# Shaping a minibinder for a haloacid dehalogenase

The target is a haloacid dehalogenase from Actinomycetota, or possibly one domain of it. Its site is helical, with a hydrophobic strip bordered by charged and polar side chains.

Target sequence: MYYAGFLQDAQKEYAEARVTEAIVTGAEIPSPDDLGVELAPFLNGMAESIGEGRRAILDLLRRGVVAESERILSLMEDVYHVLVSMDFPDAVTANLRRSTDVARSIMERTRGDLSVALIQRNLQEALERHAEGLRGEVTREPGPAERS

Starting binder, 84 residues: DKEETIEVGKEKLKDALSALKARKKKIKESDDEDSDDAEENVENMIKVAQELLKLLDDADDENIDDFLEIAKNFVAVVEKKLAQ

Computed backbone of the complex, before any changes:
């Protein structure tokens, strides 16, 4: 079979899985040498991991988990900066440039979603403070019958 | 003047809410496959705007400043996202 093509596809999927895992768990982003993969499939896998990071953040934000979402976004930014720092021939960088533009759009949308979630959290906290004040003003019912 | 500040905040929220509803309508009309995430995002912002308006109508003096600050920050976020 076409072993070089299958190997690079497998390396890309492996790199995507490992970089996505690092982003989601907060681990250090691995290098191509750490993974034993070639640079080209590593970069393609990294670019795809940005989309998976956004998916993970959106799931966390639906559950109201903001702090972990902020950490994941920070690691996605690290991955993005690696992608934009690549200095390769135009033929290779043309494809990477397009993937980097997509990743930037994903990052910008994700930052916006996180900003809204932070506002929602601040609102919830303010509502809880108001509700606690309201409970302090609730007329005290006759105490439960307390048997002496 | 606190009453004027509250009315300005409500006015800005109403403007943001109208702009968000218009954006939601455009997203629905586009029939774009990428629109599902965009529509969910806009719908969440509409819900926040509506809740803030209700709270500014009902808030007492003790907690109105918190809600006004949140509303100001929310309007800024909406304006930035709609400019994109």
């Amino acid at each position: 079979m076409y072993y070089a093509g299958f190997l690079q596809d497998a390396q890309k999927e492996y790199a995507e899985a490992r970089v996505t895992e690092a982003i989601v768990t907060g681990a250090e982003i691995p290098s191509p040498d750490d993974l034993g993969v070639e640079l080209a499939p590593f970069l393609n896998g990294m670019a795809e991991s940005i989309g998976e990071g956004r998916r993970a953040i959106l799931d966390l934000l639906r559950r109201g988990v903001v702090a972990e979402s902020e950490r994941i976004l920070s690691l996605m930014e690290d991955v993005y900066h690696v992608l934009v720092s690549m200095d390769f021939p135009d033929a290779v960088t043309a494809n990477l440039r397009r993937s980097t533009d997509v990743a930037r759009s994903i990052m910008e949308r994700t930052r916006g979603d996180l900003s809204v979630a932070l506002i929602q959290r601040n609102l919830q906290e303010a509502l809880e403070r108001h509700a606690e004040g309201l409970r302090g003003e609730v007329t005290r019912e006759p105490g439960p019958a307390e048997r002496s | 003047d606190k009453e004027e500040t509250i009315e300005v905040g409500k006015e800005k929220l109403k403007d943001a809410l109208s702009a968000l509803k218009a954006r939601k309508k455009k997203i629905k009309e586009s029939d774009d496959e990428d629109s599902d995430d965009a529509e969910e995002n806009v719908e969440n912002m509409i819900k926040v705007a509506q809740e803030l308006l209700k709270l500014l109508d009902d808030a007492d003096d003790e907690n109105i400043d918190d809600f006004l600050e949140i509303a100001k920050n929310f309007v800024a976020v909406v304006e930035k996202k709609l400019a994109q």

The binder meets the site with helices 2 and 3 and the loop between them. Every complex here is modeled, and every binding outcome is predicted from those models, not measured.

Each design makes substitutions in the template, the best binder so far, and is compared with it. Substitutions come in groups, so none can be judged alone.

## Helices 2 and 3

How do p.Glu40Asn, p.Asn41Asp and p.Glu51His, all in helix 2, change the starting binder?

Result: Computed binding goes down sharply. With no reliable binding pose, the new contacts are unknown. Position 40 gives up the charge that pairs with target Arg62, and Asp41 may repel target Asp113, Asn41's hydrogen-bond partner. Glu51 only grazes the target.

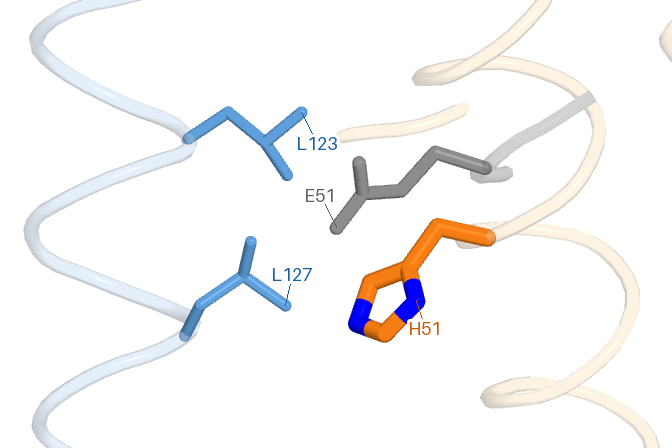
The p.Glu51His site beside target Leu123 and Leu127, with old side chains gray, new ones orange and target residues blue. Here and below, any dashes link polar atoms that lie close in one sampled model; the discussion ignores those that don't recur across predictions.

What follows from p.Ala38Glu in helix 2 with p.Phe67Tyr and p.Asn73Gln in helix 3?

Result: Predicted binding is stronger, and this design becomes the template. Ala38 has no steady contact, whereas Glu38 forms a salt bridge with target Arg109. Tyr67 keeps phenylalanine's packing on target Leu123 and Leu127, leaves Ala126, and packs against and hydrogen-bonds to His130. Its hydroxyl probably suits this polar border. Gln73 remains peripheral, while binder Asn44 gains a hydrogen bond to target Gln120.

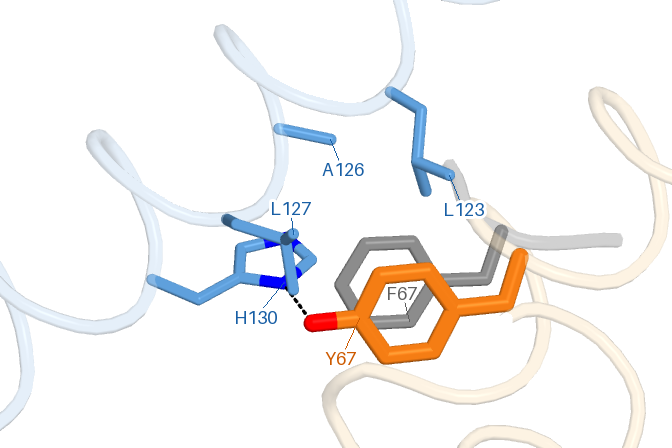
The p.Phe67Tyr site with target Leu123, Ala126, Leu127 and His130.

What do p.Asn41Ile, p.Asn44Leu and the C-terminal p.Gln84Leu do?

Result: They are expected to hurt greatly, and no convincing complex emerges. Aliphatic side chains cannot reproduce the hydrogen bonds from Asn41 to target Asp113 and from Asn44 to target Gln120. Gln84 has little contact to lose.

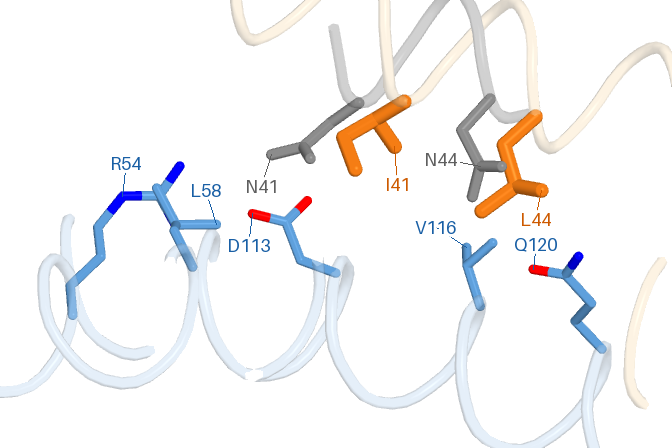
The p.Asn41Ile and p.Asn44Leu sites near target Leu58, Asp113 and Gln120.

How does p.Ile70Phe in helix 3 fare alongside p.Glu40Asn and p.Gln84Leu?

Result: The predicted effect is strongly negative, and the pose is uncertain. Ile70 packs on target Leu123, where a ring may fit poorly, and the charge facing target Arg62 is again removed.

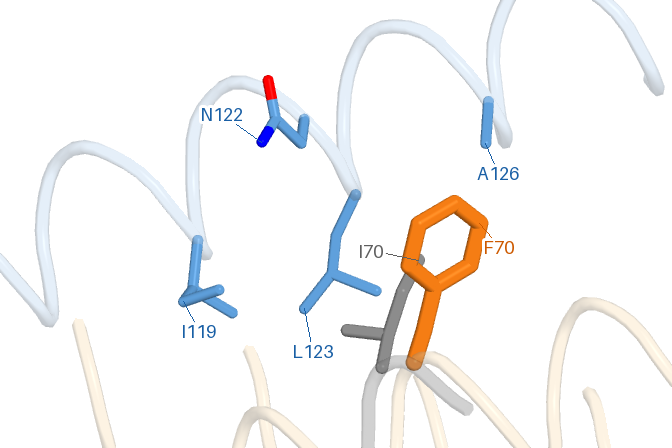
The p.Ile70Phe site among target Ile119, Asn122, Leu123 and Ala126.

What happens with p.Asp37Lys, p.Glu40Tyr and p.Phe74Val?

Result: Predicted binding is far weaker. Both original acids in helix 2 pair with target Arg62. Now Lys37, still against target Leu58, puts a positive charge near that arginine, and Tyr40 makes no steady contact. The smaller Val74 still packs on target Ile119, but binder Asn44 loses its hydrogen bond to target Gln120.

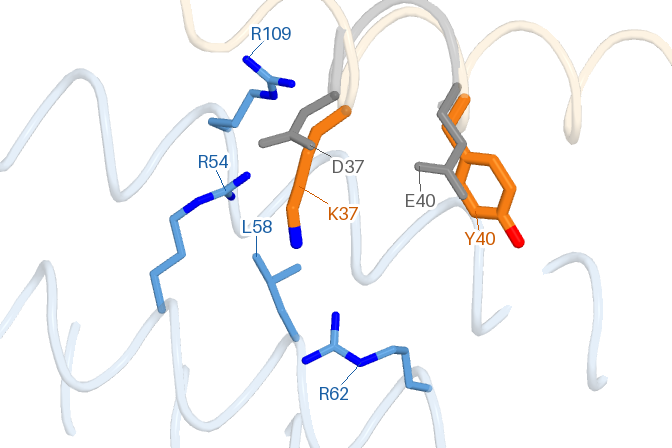
The p.Asp37Lys and p.Glu40Tyr sites near target Leu58 and Arg62, with the template laid onto the new pose.

## The connecting loop and helix 3

What is the effect of p.Leu52Phe, p.Asn63Leu and p.Asp66Phe, in and around the loop?

Result: Computed binding goes down steeply, leaving no trustworthy pose. Asn63 and Asp66 hydrogen-bond to target His130, and Asp66 pairs with target Arg129; hydrophobic side chains can do neither. Phe52 may also crowd target Leu123, where Leu52 packs.

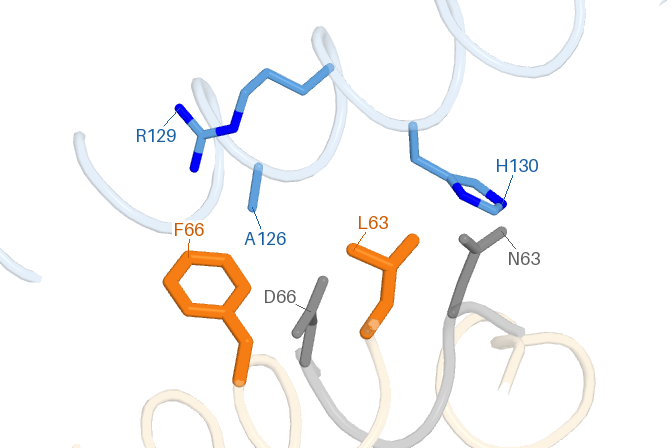
The p.Asp66Phe and p.Asn63Leu sites beside target Ala126, Arg129 and His130.

How do p.Glu33Gln, p.Asn44Gly and p.Tyr67Lys compare with the template?

Result: Predicted binding is much weaker, and placement is unreliable. Lysine is probably a poor replacement for the ring lying on target Leu123 and Leu127. Glycine drops the side chain bonded to target Gln120. Glu33, in an earlier loop, has no steady contact.

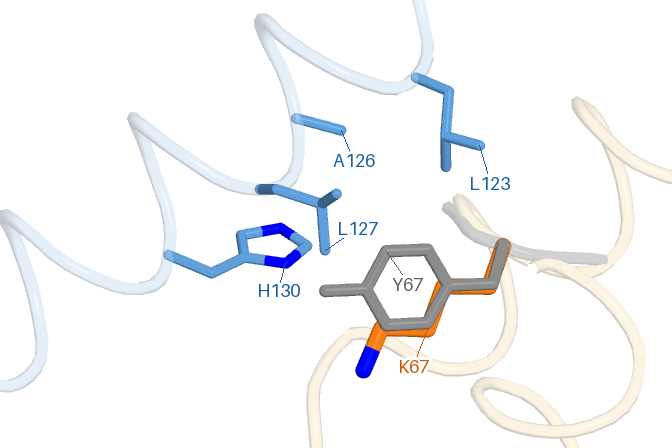
The p.Tyr67Lys site, laid onto the template's pose, with target Leu123, Leu127 and His130.

What comes of p.Ile70Leu, p.Gln73Leu and p.Val77Gln along helix 3?

Result: The combination is expected to hurt badly. No dependable pose shows why. Val77 packs on target Ser115 and Ile119, where glutamine may be too long, and Leu70 may fit target Leu123 differently from isoleucine. Gln73 merely brushes the site.

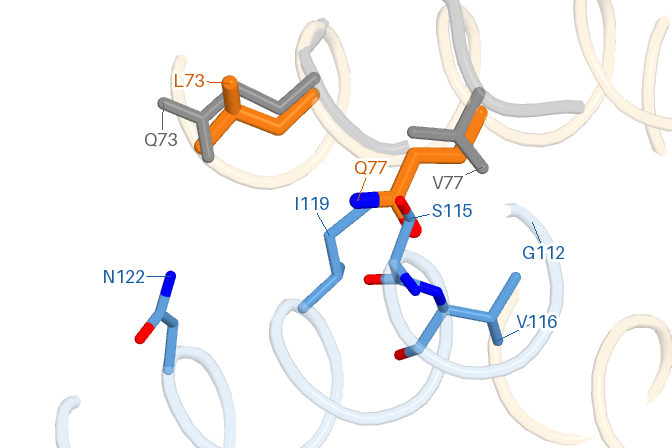
The p.Val77Gln and p.Gln73Leu sites, laid onto the template's pose, near target Ser115, Ile119 and Asn122.

## The polar stretch of helix 2

What do p.Glu33Lys, p.Glu38Gly and p.Asn44Glu bring?

Result: The predicted effect is negative. Glu44 preserves the hydrogen bond to target Gln120, and position 33 stays clear of the target, but Gly38 loses the salt bridge to target Arg109. Binder Asp37 and Glu40 both release target Arg62, with Asp37 turning to Arg54. Disrupted charge pairing is a plausible cause.

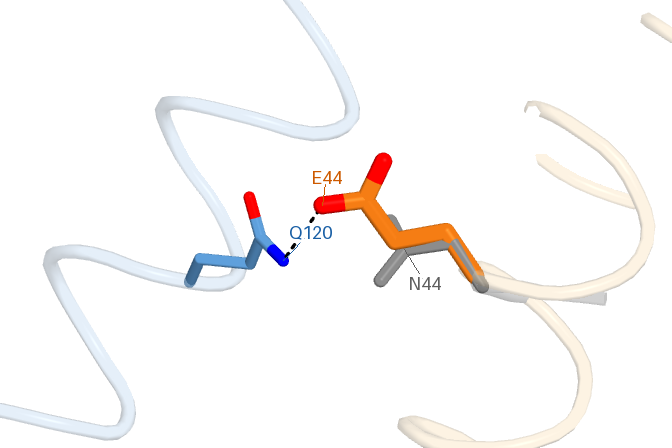
The p.Asn44Glu site and target Gln120, with the template laid onto the new pose.

How does the binder respond to p.Glu40Asp, p.Asn41His and p.Ile70Glu?

Result: Computed binding goes down a long way, with no credible pose. Glu70 would put a charge against hydrophobic target Leu123. The shorter Asp40 may reach target Arg62 less easily, and His41 may not keep the bond to target Asp113.

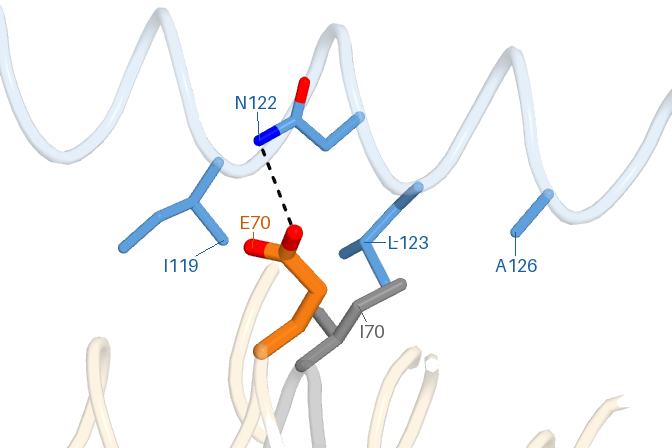
The p.Ile70Glu site among target Ile119, Asn122, Leu123 and Ala126.

What about p.Glu40Val, p.Asn44Ser and p.Gln73Leu?

Result: Predicted binding is far weaker, and the complex is poorly defined. Valine cannot form a salt bridge with target Arg62, and serine may fall short of target Gln120.

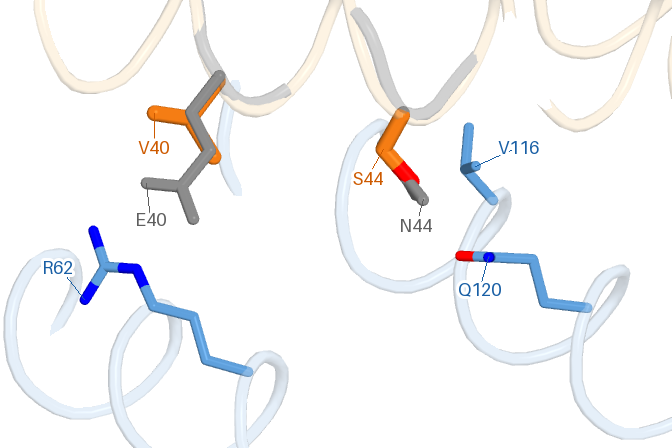
The p.Asn44Ser and p.Glu40Val sites, laid onto the template's pose, near target Arg62 and Gln120.

Where do p.Asn41Gly, p.Leu52Arg and p.Lys81Pro lead?

Result: Their predicted effect is heavily negative, without a settled pose. Lys81 bonds to the backbone of target Arg109, packs on Gly112 and pairs with Asp113. Proline lacks that reach and may distort helix 3. Gly41 also abandons target Asp113, while Arg52 brings charge to target Leu123.

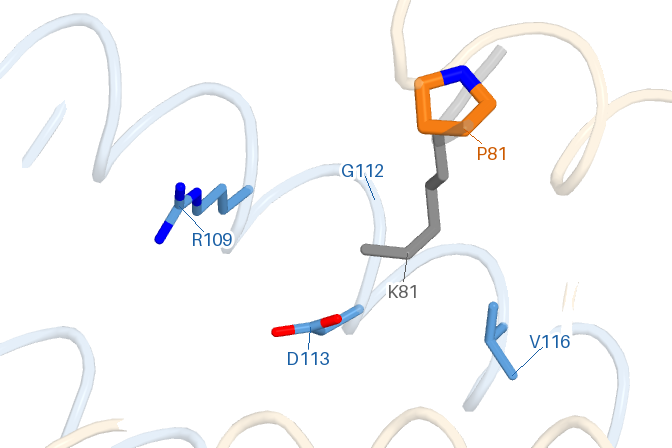
The p.Lys81Pro site, laid onto the template's pose, near target Arg109, Gly112 and Asp113.

What do p.Asn41Ile, p.Met45Tyr and p.Lys81Gln do together?

Result: Computed binding goes up, making this the new template. Ile41 trades a hydrogen bond with target Asp113 for packing on target Leu58. Tyr45 keeps methionine's contact with target Val116 and hydrogen-bonds to the side chain and backbone of target Asp113. Gln81 retains lysine's contacts with target Arg109 and Gly112, replacing the Asp113 salt bridge with a hydrogen bond.

Ile41 also appears in an earlier design with much weaker predicted binding, so context matters. Here Tyr45 may take over Asn41's polar role, and Asn44 is intact.

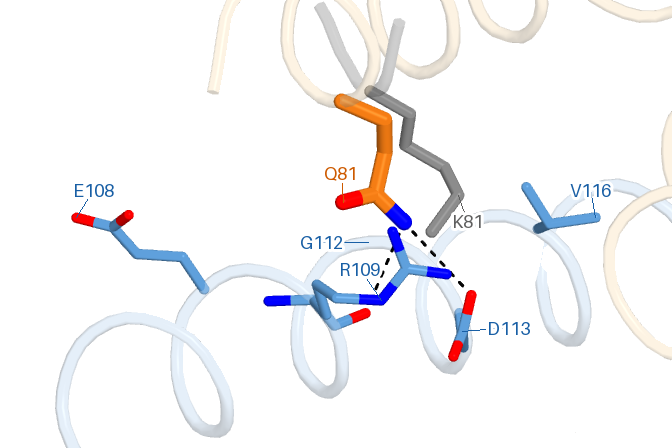
The p.Lys81Gln site with target Arg109, Gly112 and Asp113.

## The hydrophobic strip and its borders

How do p.Glu40Pro, p.Glu51Phe and p.Leu52Gly affect helix 2?

Result: They are expected to hurt severely, and the pose is unresolved. Proline and glycine may destabilize the helix while removing contacts with target Arg62 and Leu123, respectively. Glu51 also packs on target Leu123 in this template; whether phenylalanine could is unclear.

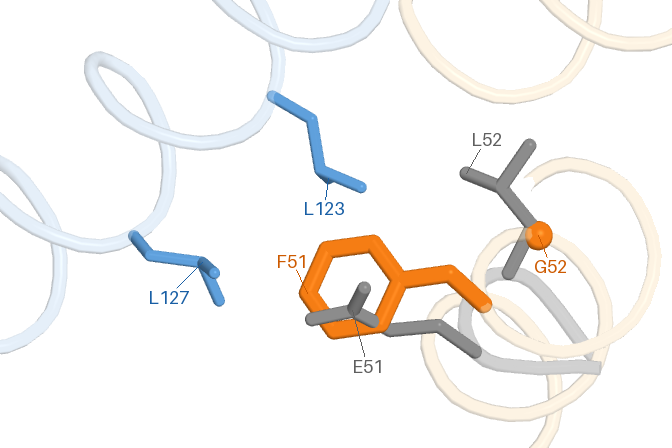
The p.Glu51Phe and p.Leu52Gly sites, laid onto the template's pose, beside target Leu123 and Leu127.

What is predicted for p.Glu40Asp, p.Leu52Glu and p.Val77Leu?

Result: Computed binding goes down drastically, with no firm placement. Glu52 would press a charge against target Leu123, and Asp40 shortens the reach to target Arg62. Val77 now rests on target Gly112 and Ser115, where leucine may be too bulky.

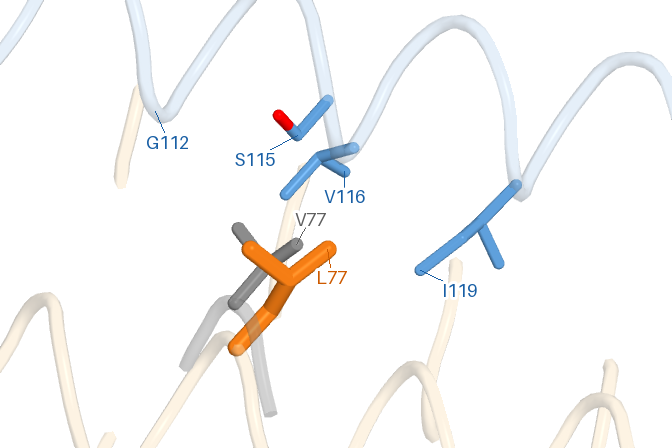
The p.Val77Leu site near target Gly112, Ser115, Val116 and Ile119.

How do p.Asp66Tyr, p.Gln81Arg and p.Gln84His play out at the ends of helix 3?

Result: Predicted binding is much weaker. Tyr66 forfeits the salt bridge to target Arg129, and neighboring Asn63 loses hold of target His130. Arg81 pairs with target Asp113 but sits near the like-charged target Arg54. His84 loses glutamine's packing on target Glu108.

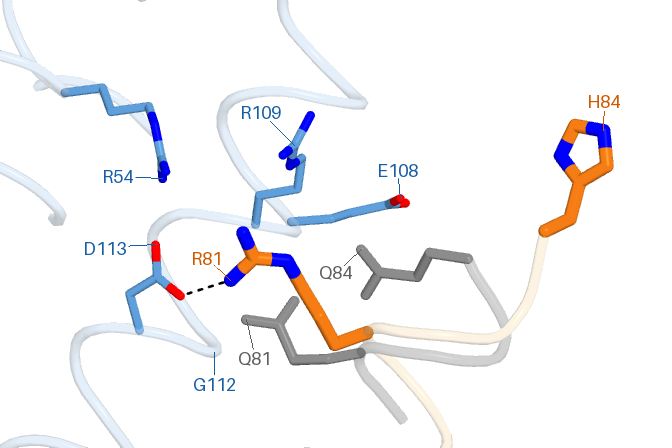
The p.Gln81Arg and p.Gln84His sites near target Arg54, Glu108, Arg109 and Asp113.

What happens with p.Glu38Gln, p.Gln73Trp and p.Val77Gln?

Result: The predicted effect is strongly negative, and the pose is doubtful. Neutral Gln38 cannot keep the template's salt bridges to target Arg54 and Arg109. Trp73 may crowd target Ile119, where Gln73 now packs, and Gln77 may overfill the space at target Gly112 and Ser115.

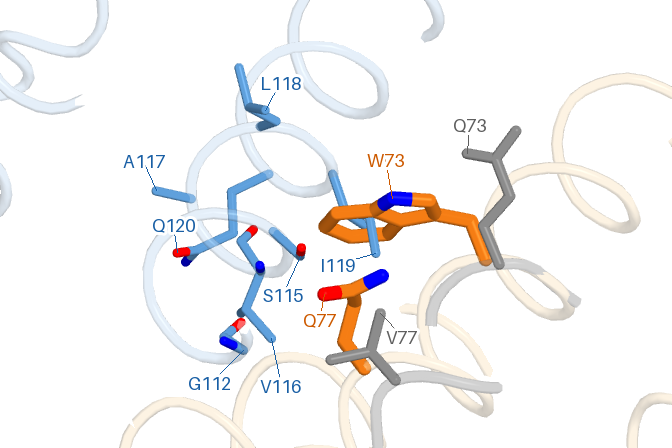
The p.Gln73Trp and p.Val77Gln sites, laid onto the template's pose, near target Gly112, Ser115 and Ile119.

## What the target wants

The best design carries p.Ala38Glu, p.Asn41Ile, p.Met45Tyr, p.Phe67Tyr, p.Asn73Gln and p.Lys81Gln. Its predicted binding is far stronger than the starting binder's, and its interface is modeled with confidence.

Final binder: DKEETIEVGKEKLKDALSALKARKKKIKESDDEDSDDEEEIVENYIKVAQELLKLLDDADDENIDDYLEIAKQFVAVVEKQLAQ

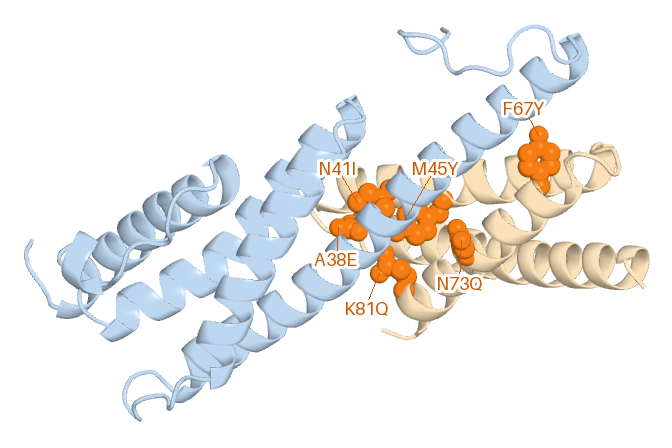
The final complex, with the target pale blue, the binder pale orange and side chains that differ from the start as orange spheres.

The predictions favor a closely fitted hydrophobic center. Binder Leu52, Leu55, Tyr67 and Ile70 cover target Leu123, Phe74 covers target Val116 and Ile119, compact Val77 lies against target Gly112 and Ser115, and Ile41 meets target Leu58.

Around it, they favor acids at binder positions 37, 38, 40 and 66, facing target Arg54, Arg62, Arg109 and Arg129. Hydrogen-bonding side chains complete the interface: binder Asn44 for target Gln120, Tyr45 and Gln81 for target Asp113, and Asn63 for target His130.

Although no substitution is tested alone, the predictions argue against removing those acids, adding positive charge near the target's arginines, putting charge at binder positions 52, 67 or 70, enlarging Val77, or placing proline or glycine in the contacting helices.